# Minibinder edits against a Streptococcus conserved domain protein

This site on a conserved domain protein from Streptococcus presents two kinds of chemistry along its helices. Leucines and a tryptophan form an oily patch, while arginines, asparagines and a tyrosine form a polar stretch beside it. A binder spanning both must bury hydrophobic surface without leaving polar groups short of partners.

Target sequence: MRLFLLLLGITAIKWLSNKKIKLWKSLYYTNKIRRFAYTTSEKPLNIGQEKIPYSVADKRLANRSLLSLTVECEEDKIITSIKLPANHKAMKMVKELLPDIKNHLTELDPAYSFNDFTLESYRVYQAIGTRTK

Starting 94-residue minibinder: SEKEKKEIEKEAKKLLKILKKLYEGKYVDKPAVEQVLIIAAKNPSKKTIKKILKKAENLEKAAKKFKKDDSDENFDKLFEAIFGFEEELIEAVQ

A model of the two together, with the target as the first chain:
Amino acid sequence: MRLFLLLLGITAIKWLSNKKIKLWKSLYYTNKIRRFAYTTSEKPLNIGQEKIPYSVADKRLANRSLLSLTVECEEDKIITSIKLPANHKAMKMVKELLPDIKNHLTELDPAYSFNDFTLESYRVYQAIGTRTK
Amino acid sequence: SEKEKKEIEKEAKKLLKILKKLYEGKYVDKPAVEQVLIIAAKNPSKKTIKKILKKAENLEKAAKKFKKDDSDENFDKLFEAIFGFEEELIEAVQ
Repeated sequence: MRLFLLLLGITAIKWLSNKKIKLWKSLYYTNKIRRFAYTTSEKPLNIGQEKIPYSVADKRLANRSLLSLTVECEEDKIITSIKLPANHKAMKMVKELLPDIKNHLTELDPAYSFNDFTLESYRVYQAIGTRTK
Repeated sequence: SEKEKKEIEKEAKKLLKILKKLYEGKYVDKPAVEQVLIIAAKNPSKKTIKKILKKAENLEKAAKKFKKDDSDENFDKLFEAIFGFEEELIEAVQ
């Protein structure tokens, strides 16, 4: 048992050297983008537009949905996904964060160009980054 | 071998699913986390493995508590538990 796992481990480490960067890059970007989104959602929204009257409960639901925000780094693309809350006002709050999230993804990895978040399935939005040459 | 390459890729995707479960506060099998660490961190010390497994347990508990009691205090604790666990993983791989 231990010898078999060791042989599998050696083989997996050799293969995962390239996948290790992508796996830990995914973890790193997910960690960074969630913190960015949460910090941004806590700021007062007074950017040149009238403030939207959100309740504490709506903001709470919006913040909880940010835990579903994930970044998966593949060889030539980066897939960022989030499941928006069902509550209409909370959903609107998260949608208003999506452009800022997209812009921050570009700051994290300037080698990639991200499209806008689009609806991919029931309340799941994705932005896909492709490598610029 | 193409078969071995597909098995390694399948395990790496399993790793990502485990990480997603931790982010979502779902049950995570500790032996599966340990297997990931052995592969990804090139045989980390037993001390490092125990530290990360402890943080995984704390994360699971924080996530379950938050699901039972959706308060700002429990959310902040969950948020910190997620980041603490992820930072330990990243450090162990470096």

Every structure and outcome here is computed, and none is measured. Each variant is made from and compared with the reference, the best design up to that point. Edits are always in the binder, and target residues are marked as such.

## F75->P and F83->P

In helix 4, F75 rests against target Y38, N63, R64 and L67, and F83 against target N31, R34 and R35. Calculations indicate that the prolines disfavor complex formation. No reliable binding geometry emerges, plausibly because the edits remove two large rings and disrupt the helix backbone.

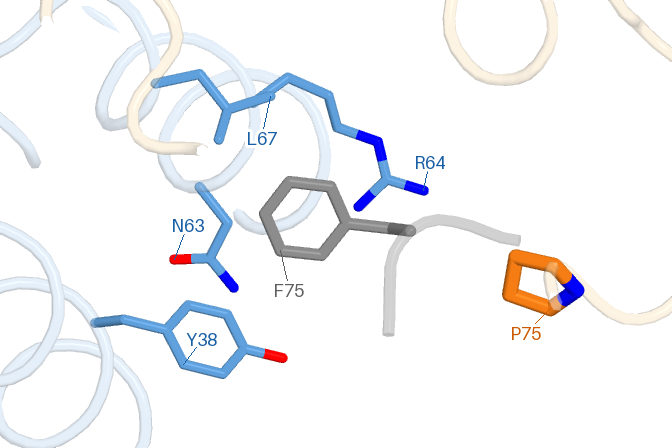
F75->P laid onto the reference pose, with the old side chain gray, the new one orange, and target Y38, N63, R64 and L67 blue. Each close-up shows one of several predicted models, with close polar atoms joined by dashes; the text goes by what most predictions agree on, which may be fewer bonds.

## E4->N and F75->M

E4 in helix 1 has no persistent partner, while F75 covers the patch around target N63 and R64. Predicted affinity is essentially unchanged. In a shifted pose, M75 keeps those two contacts but loses target Y38 and L67, and helix 1 gains contacts. A flexible hydrophobic chain apparently can stand in for this ring.

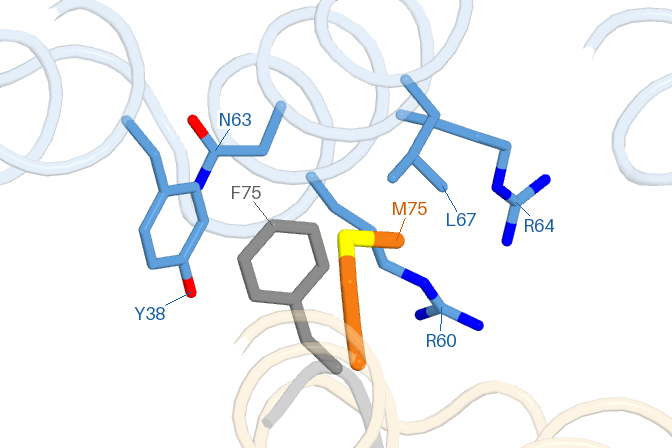
F75->M beside target Y38, N63, R64 and L67.

## F79->M and F83->Y

F79 in helix 4 lies against target R34 and Y38, one turn from F83 on target N31, R34 and R35. The pair compromises predicted affinity. The variant cannot be placed with confidence, so contacts do not show whether the lost ring or the added hydroxyl matters.

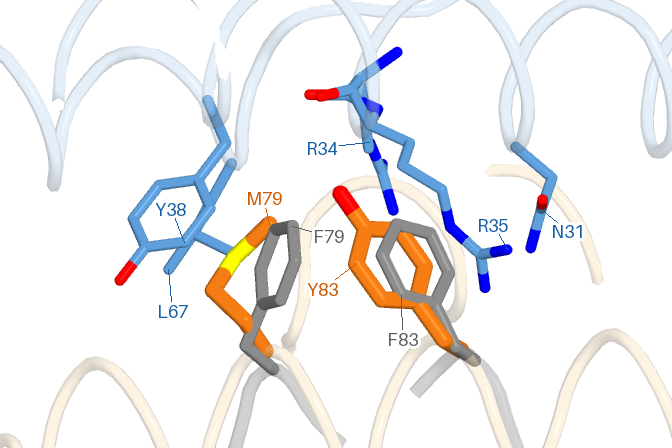
F79->M and F83->Y with target N31, R34, R35 and Y38.

## P31->L

P31 in helix 2 makes no lasting target contact. In the model, leucine seems to help binding greatly, and this variant becomes the reference. L31 nestles against target L23, S26 and L27. The pose shifts, bringing binder E34 and Q35 onto target L23 and pairing binder D29 with target R34. Leucine probably buries more of the oily patch, and removing proline may also steady the helix.

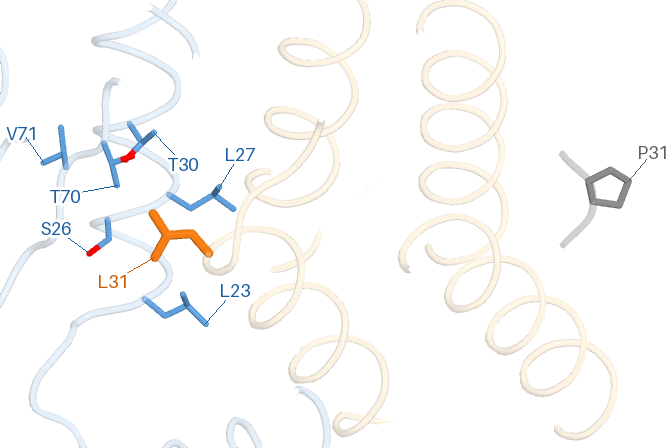
P31->L near target L23, S26 and L27, with the old binder laid onto the new pose.

## L37->V and F79->Y

L37 in helix 2 touches target L8, and F79 now meets target R34, Y38 and L67. The pair is instructive because it sharply impairs predicted binding. V37 loses its contact, Y79 keeps only target Y38, and the shifted pose pulls binder L31 off target L23 and S26. Valine's shorter reach or a poorly accommodated hydroxyl could be responsible.

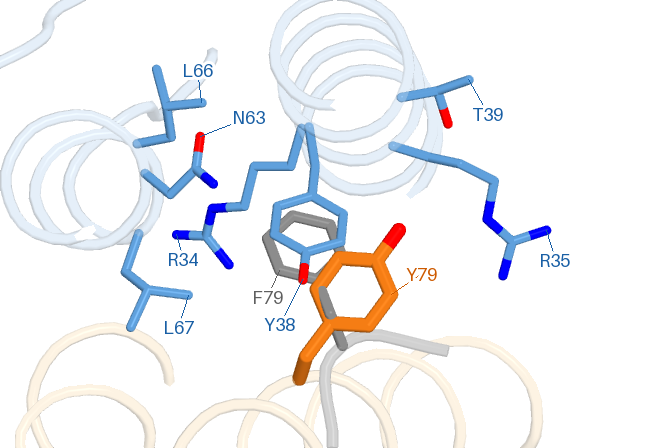
F79->Y among target R34, Y38 and L67.

## K20->M and L37->F

Binder K20 in helix 1 has no stable target partner, and L37 leans on target L8. Calculations find the edits roughly neutral toward complex formation. M20 stays off the interface and F37 only grazes target L8, suggesting that close packing there is dispensable.

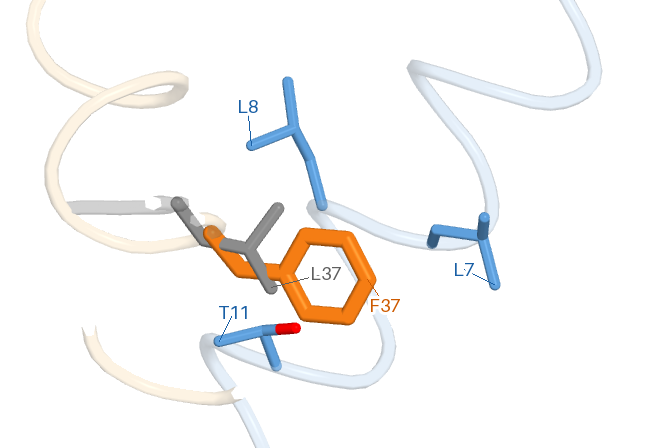
L37->F beside target L7, L8 and T11.

## L31->E, F83->Y and E87->D

L31 covers target L23, S26 and L27. In helix 4, F83 contacts target N31, R34 and R35, and E87 forms a salt bridge with that R35. Predicted affinity is greatly reduced, with no dependable pose. A charge facing the target's leucines is a likely cost, though the three edits cannot be separated.

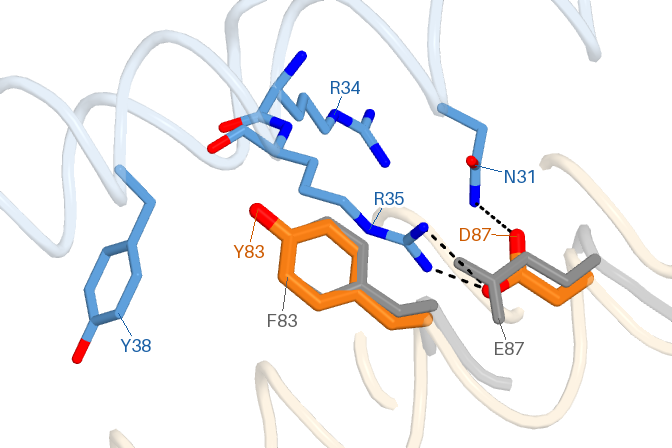
F83->Y and E87->D with target N31, R34 and R35.

## E4->L and F83->Q

E4 sits off the interface, while F83 lies along target R34 and R35 and makes a backbone hydrogen bond to target N31. These edits weaken modelled affinity. L4 finds no partner. Q83 hydrogen-bonds to target N31 and keeps target R35 but loses target R34, and binder L31 slips off both target leucines as the pose moves. An extra hydrogen bond seems a poor substitute for the ring's broad surface.

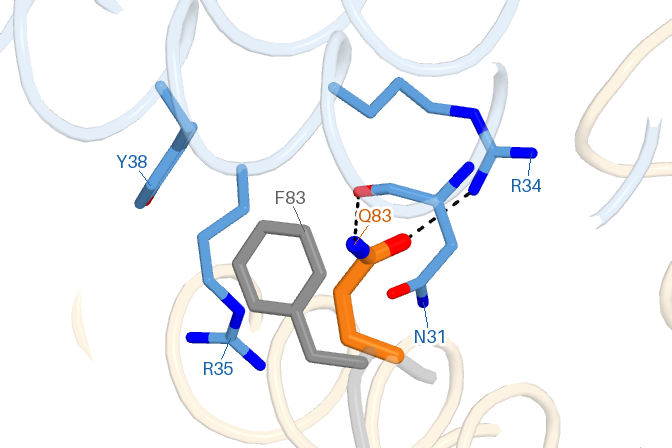
F83->Q beside target N31, R34 and R35.

## K30->D, L31->N and D72->Y

K30 in helix 2 has no steady partner, L31 sits on target L23, S26 and L27, and D72 in helix 4 pairs with target R60. The combination appears to hurt predicted binding severely. No trustworthy pose results. Losing leucine from the oily patch is a plausible cause, but it is not isolated.

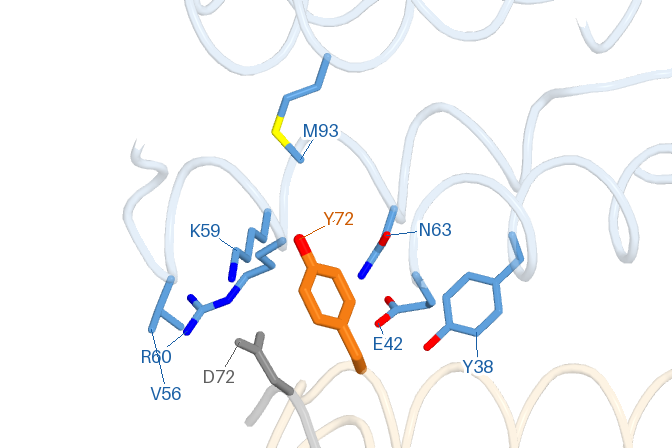
D72->Y near target V56, K59 and R60.

## D72->W

D72 forms a salt bridge with target R60. The edit is worth a look because it hardly moves predicted binding. W72 spreads over target V56, K59 and R60, so added packing may offset the lost charge pair.

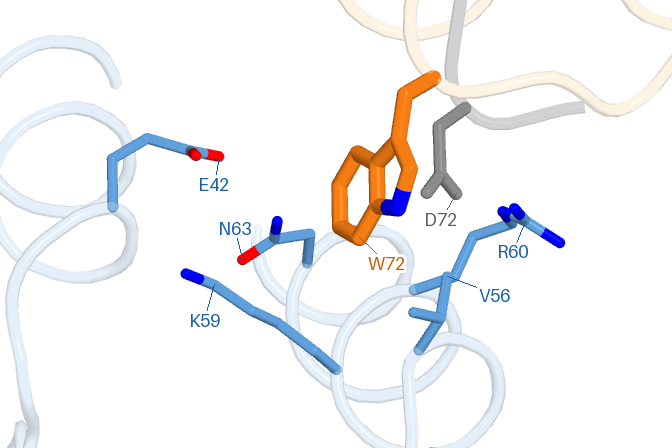
D72->W with target V56, K59 and R60.

## E86->G

E86 in helix 4 hydrogen-bonds to target N31 and pairs with target R34. Calculations indicate that glycine is about neutral toward complex formation. G86 only brushes target N31, and several contacts elsewhere disappear. The glutamate's polar bonds may barely repay the cost of shedding water.

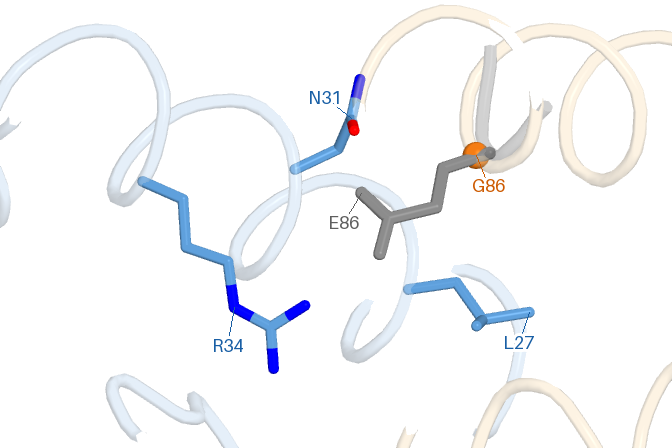
E86->G beside target L27, N31 and R34.

## Q35->A and V93->M

Q35 in helix 2 touches target L23 and L27, and V93 at the end of helix 4 touches target W24. Predicted affinity improves, and both edits join L31 in the reference. A35 scarcely reaches the leucines, while binder M93 covers target L23 and W24 and makes a backbone hydrogen bond to target K20. Methionine's reach, the removal of an amide from an oily surface, or both may help.

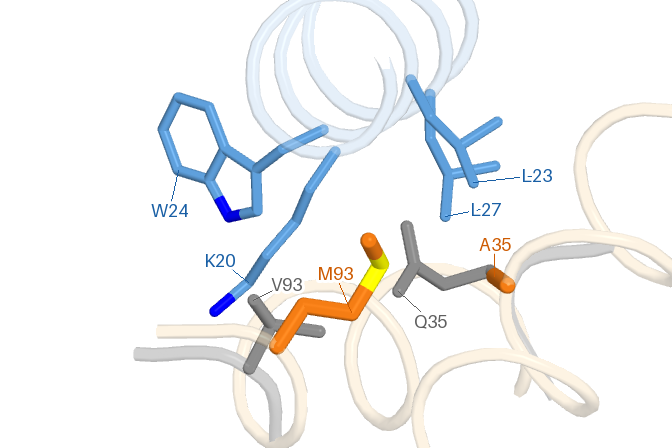
Q35->A and V93->M with target K20, L23, W24 and L27.

## M93->W

Binder M93 contacts target K20, L23 and W24. Tryptophan compromises computed affinity. W93 touches the same three residues but loses the backbone hydrogen bond to target K20. A rigid, bulky ring probably fits here less well than a flexible chain.

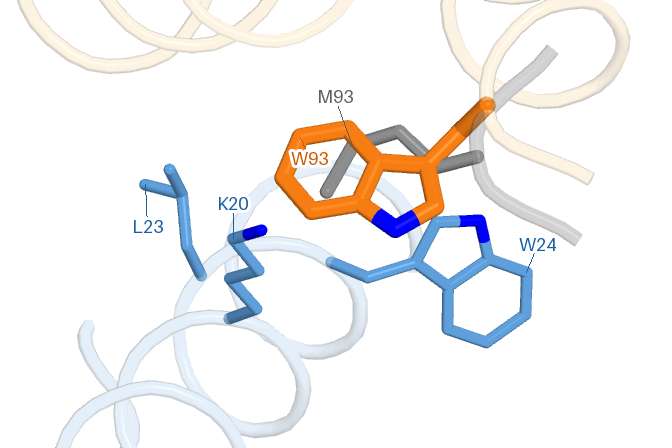
M93->W beside target K20, L23 and W24.

## D29->T, I49->L and F79->R

Loop residue D29 pairs with target R34, I49 in helix 3 has no regular target contact, and F79 meets target R34, Y38, L66 and L67. The set seems to help modelled binding, and all three edits enter the reference. T29 skims target T70, L49 stays off the interface, and R79 both lies against and hydrogen-bonds to target Y38. Arginine's long stem and polar tip may suit that tyrosine, although no variant tests it alone.

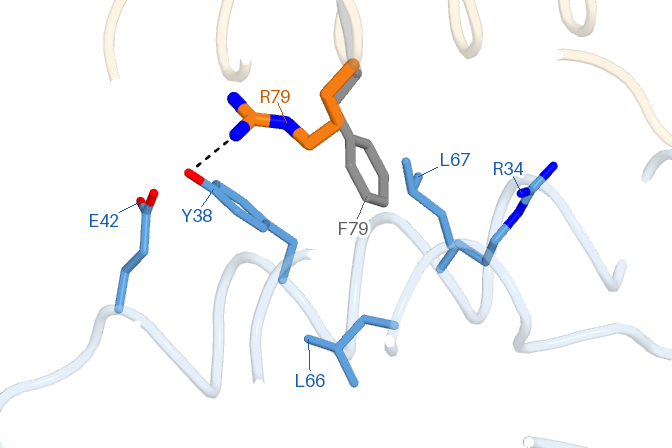
F79->R among target R34, Y38, E42 and L67.

## E80->L and E86->D

In helix 4, E80 pairs with target R35, and E86 engages target L27, N31 and R34. Notably, the pair leaves predicted binding about where it is. L80 has no lasting contact and D86 hardly reaches target N31 and R34, suggesting that neither salt bridge is essential.

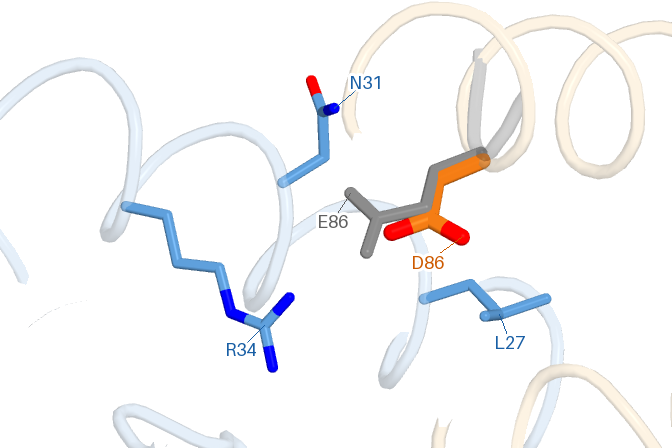
E86->D beside target L27, N31 and R34.

## E34->L, R79->M and E86->F

E34 in helix 2 touches target L23, R79 hydrogen-bonds to target Y38, and E86 engages target L27, N31 and R34. Calculations indicate that these edits disfavor complex formation. L34 and M79 keep their neighbors and F86 lies on target L27, T30 and N31, but the polar bonds at binder positions 79 and 86 vanish. Since position 86 tolerates small residues, the lost bond at 79 or the bulk at 86 may be the cost.

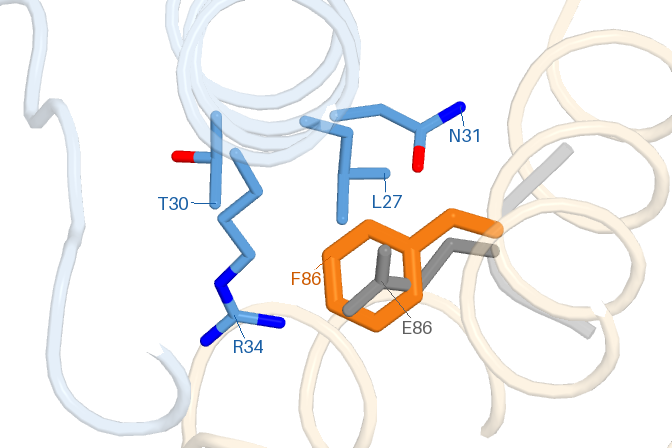
E86->F with target L27, T30, N31 and R34.

## P31->L, Q35->A, V93->M, D29->T, I49->L and F79->R together

The best design overall carries these six edits. Its predicted binding ranks far above the start, and its interface is modelled with confidence.

Final sequence: SEKEKKEIEKEAKKLLKILKKLYEGKYVTKLAVEAVLIIAAKNPSKKTLKKILKKAENLEKAAKKFKKDDSDENFDKLREAIFGFEEELIEAMQ

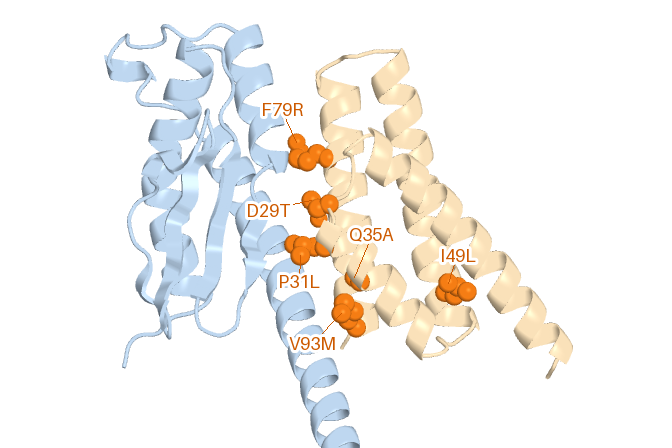
The final complex, with the target pale blue, the binder pale orange, and side chains that differ from the start as orange spheres.

On the oily patch around target L23, W24 and L27, the predictions favor aliphatic side chains. Leucine at binder position 31 has the clearest support. Methionine at 93, introduced with alanine at 35, covers the same patch alongside binder L89 and I90.

Along the polar stretch, they favor keeping binder F83 against target R34 and R35 and, less certainly, placing R79 against target Y38. Binder position 75 accepts phenylalanine or methionine, while the salt bridges from 72, 80 and 86 appear replaceable.

The predictions argue against tryptophan at binder position 93. With the caution that these come from combined edits, they also disfavor polar or charged residues at 31, tyrosine or glutamine at 83, methionine or tyrosine at 79, and prolines within helix 4.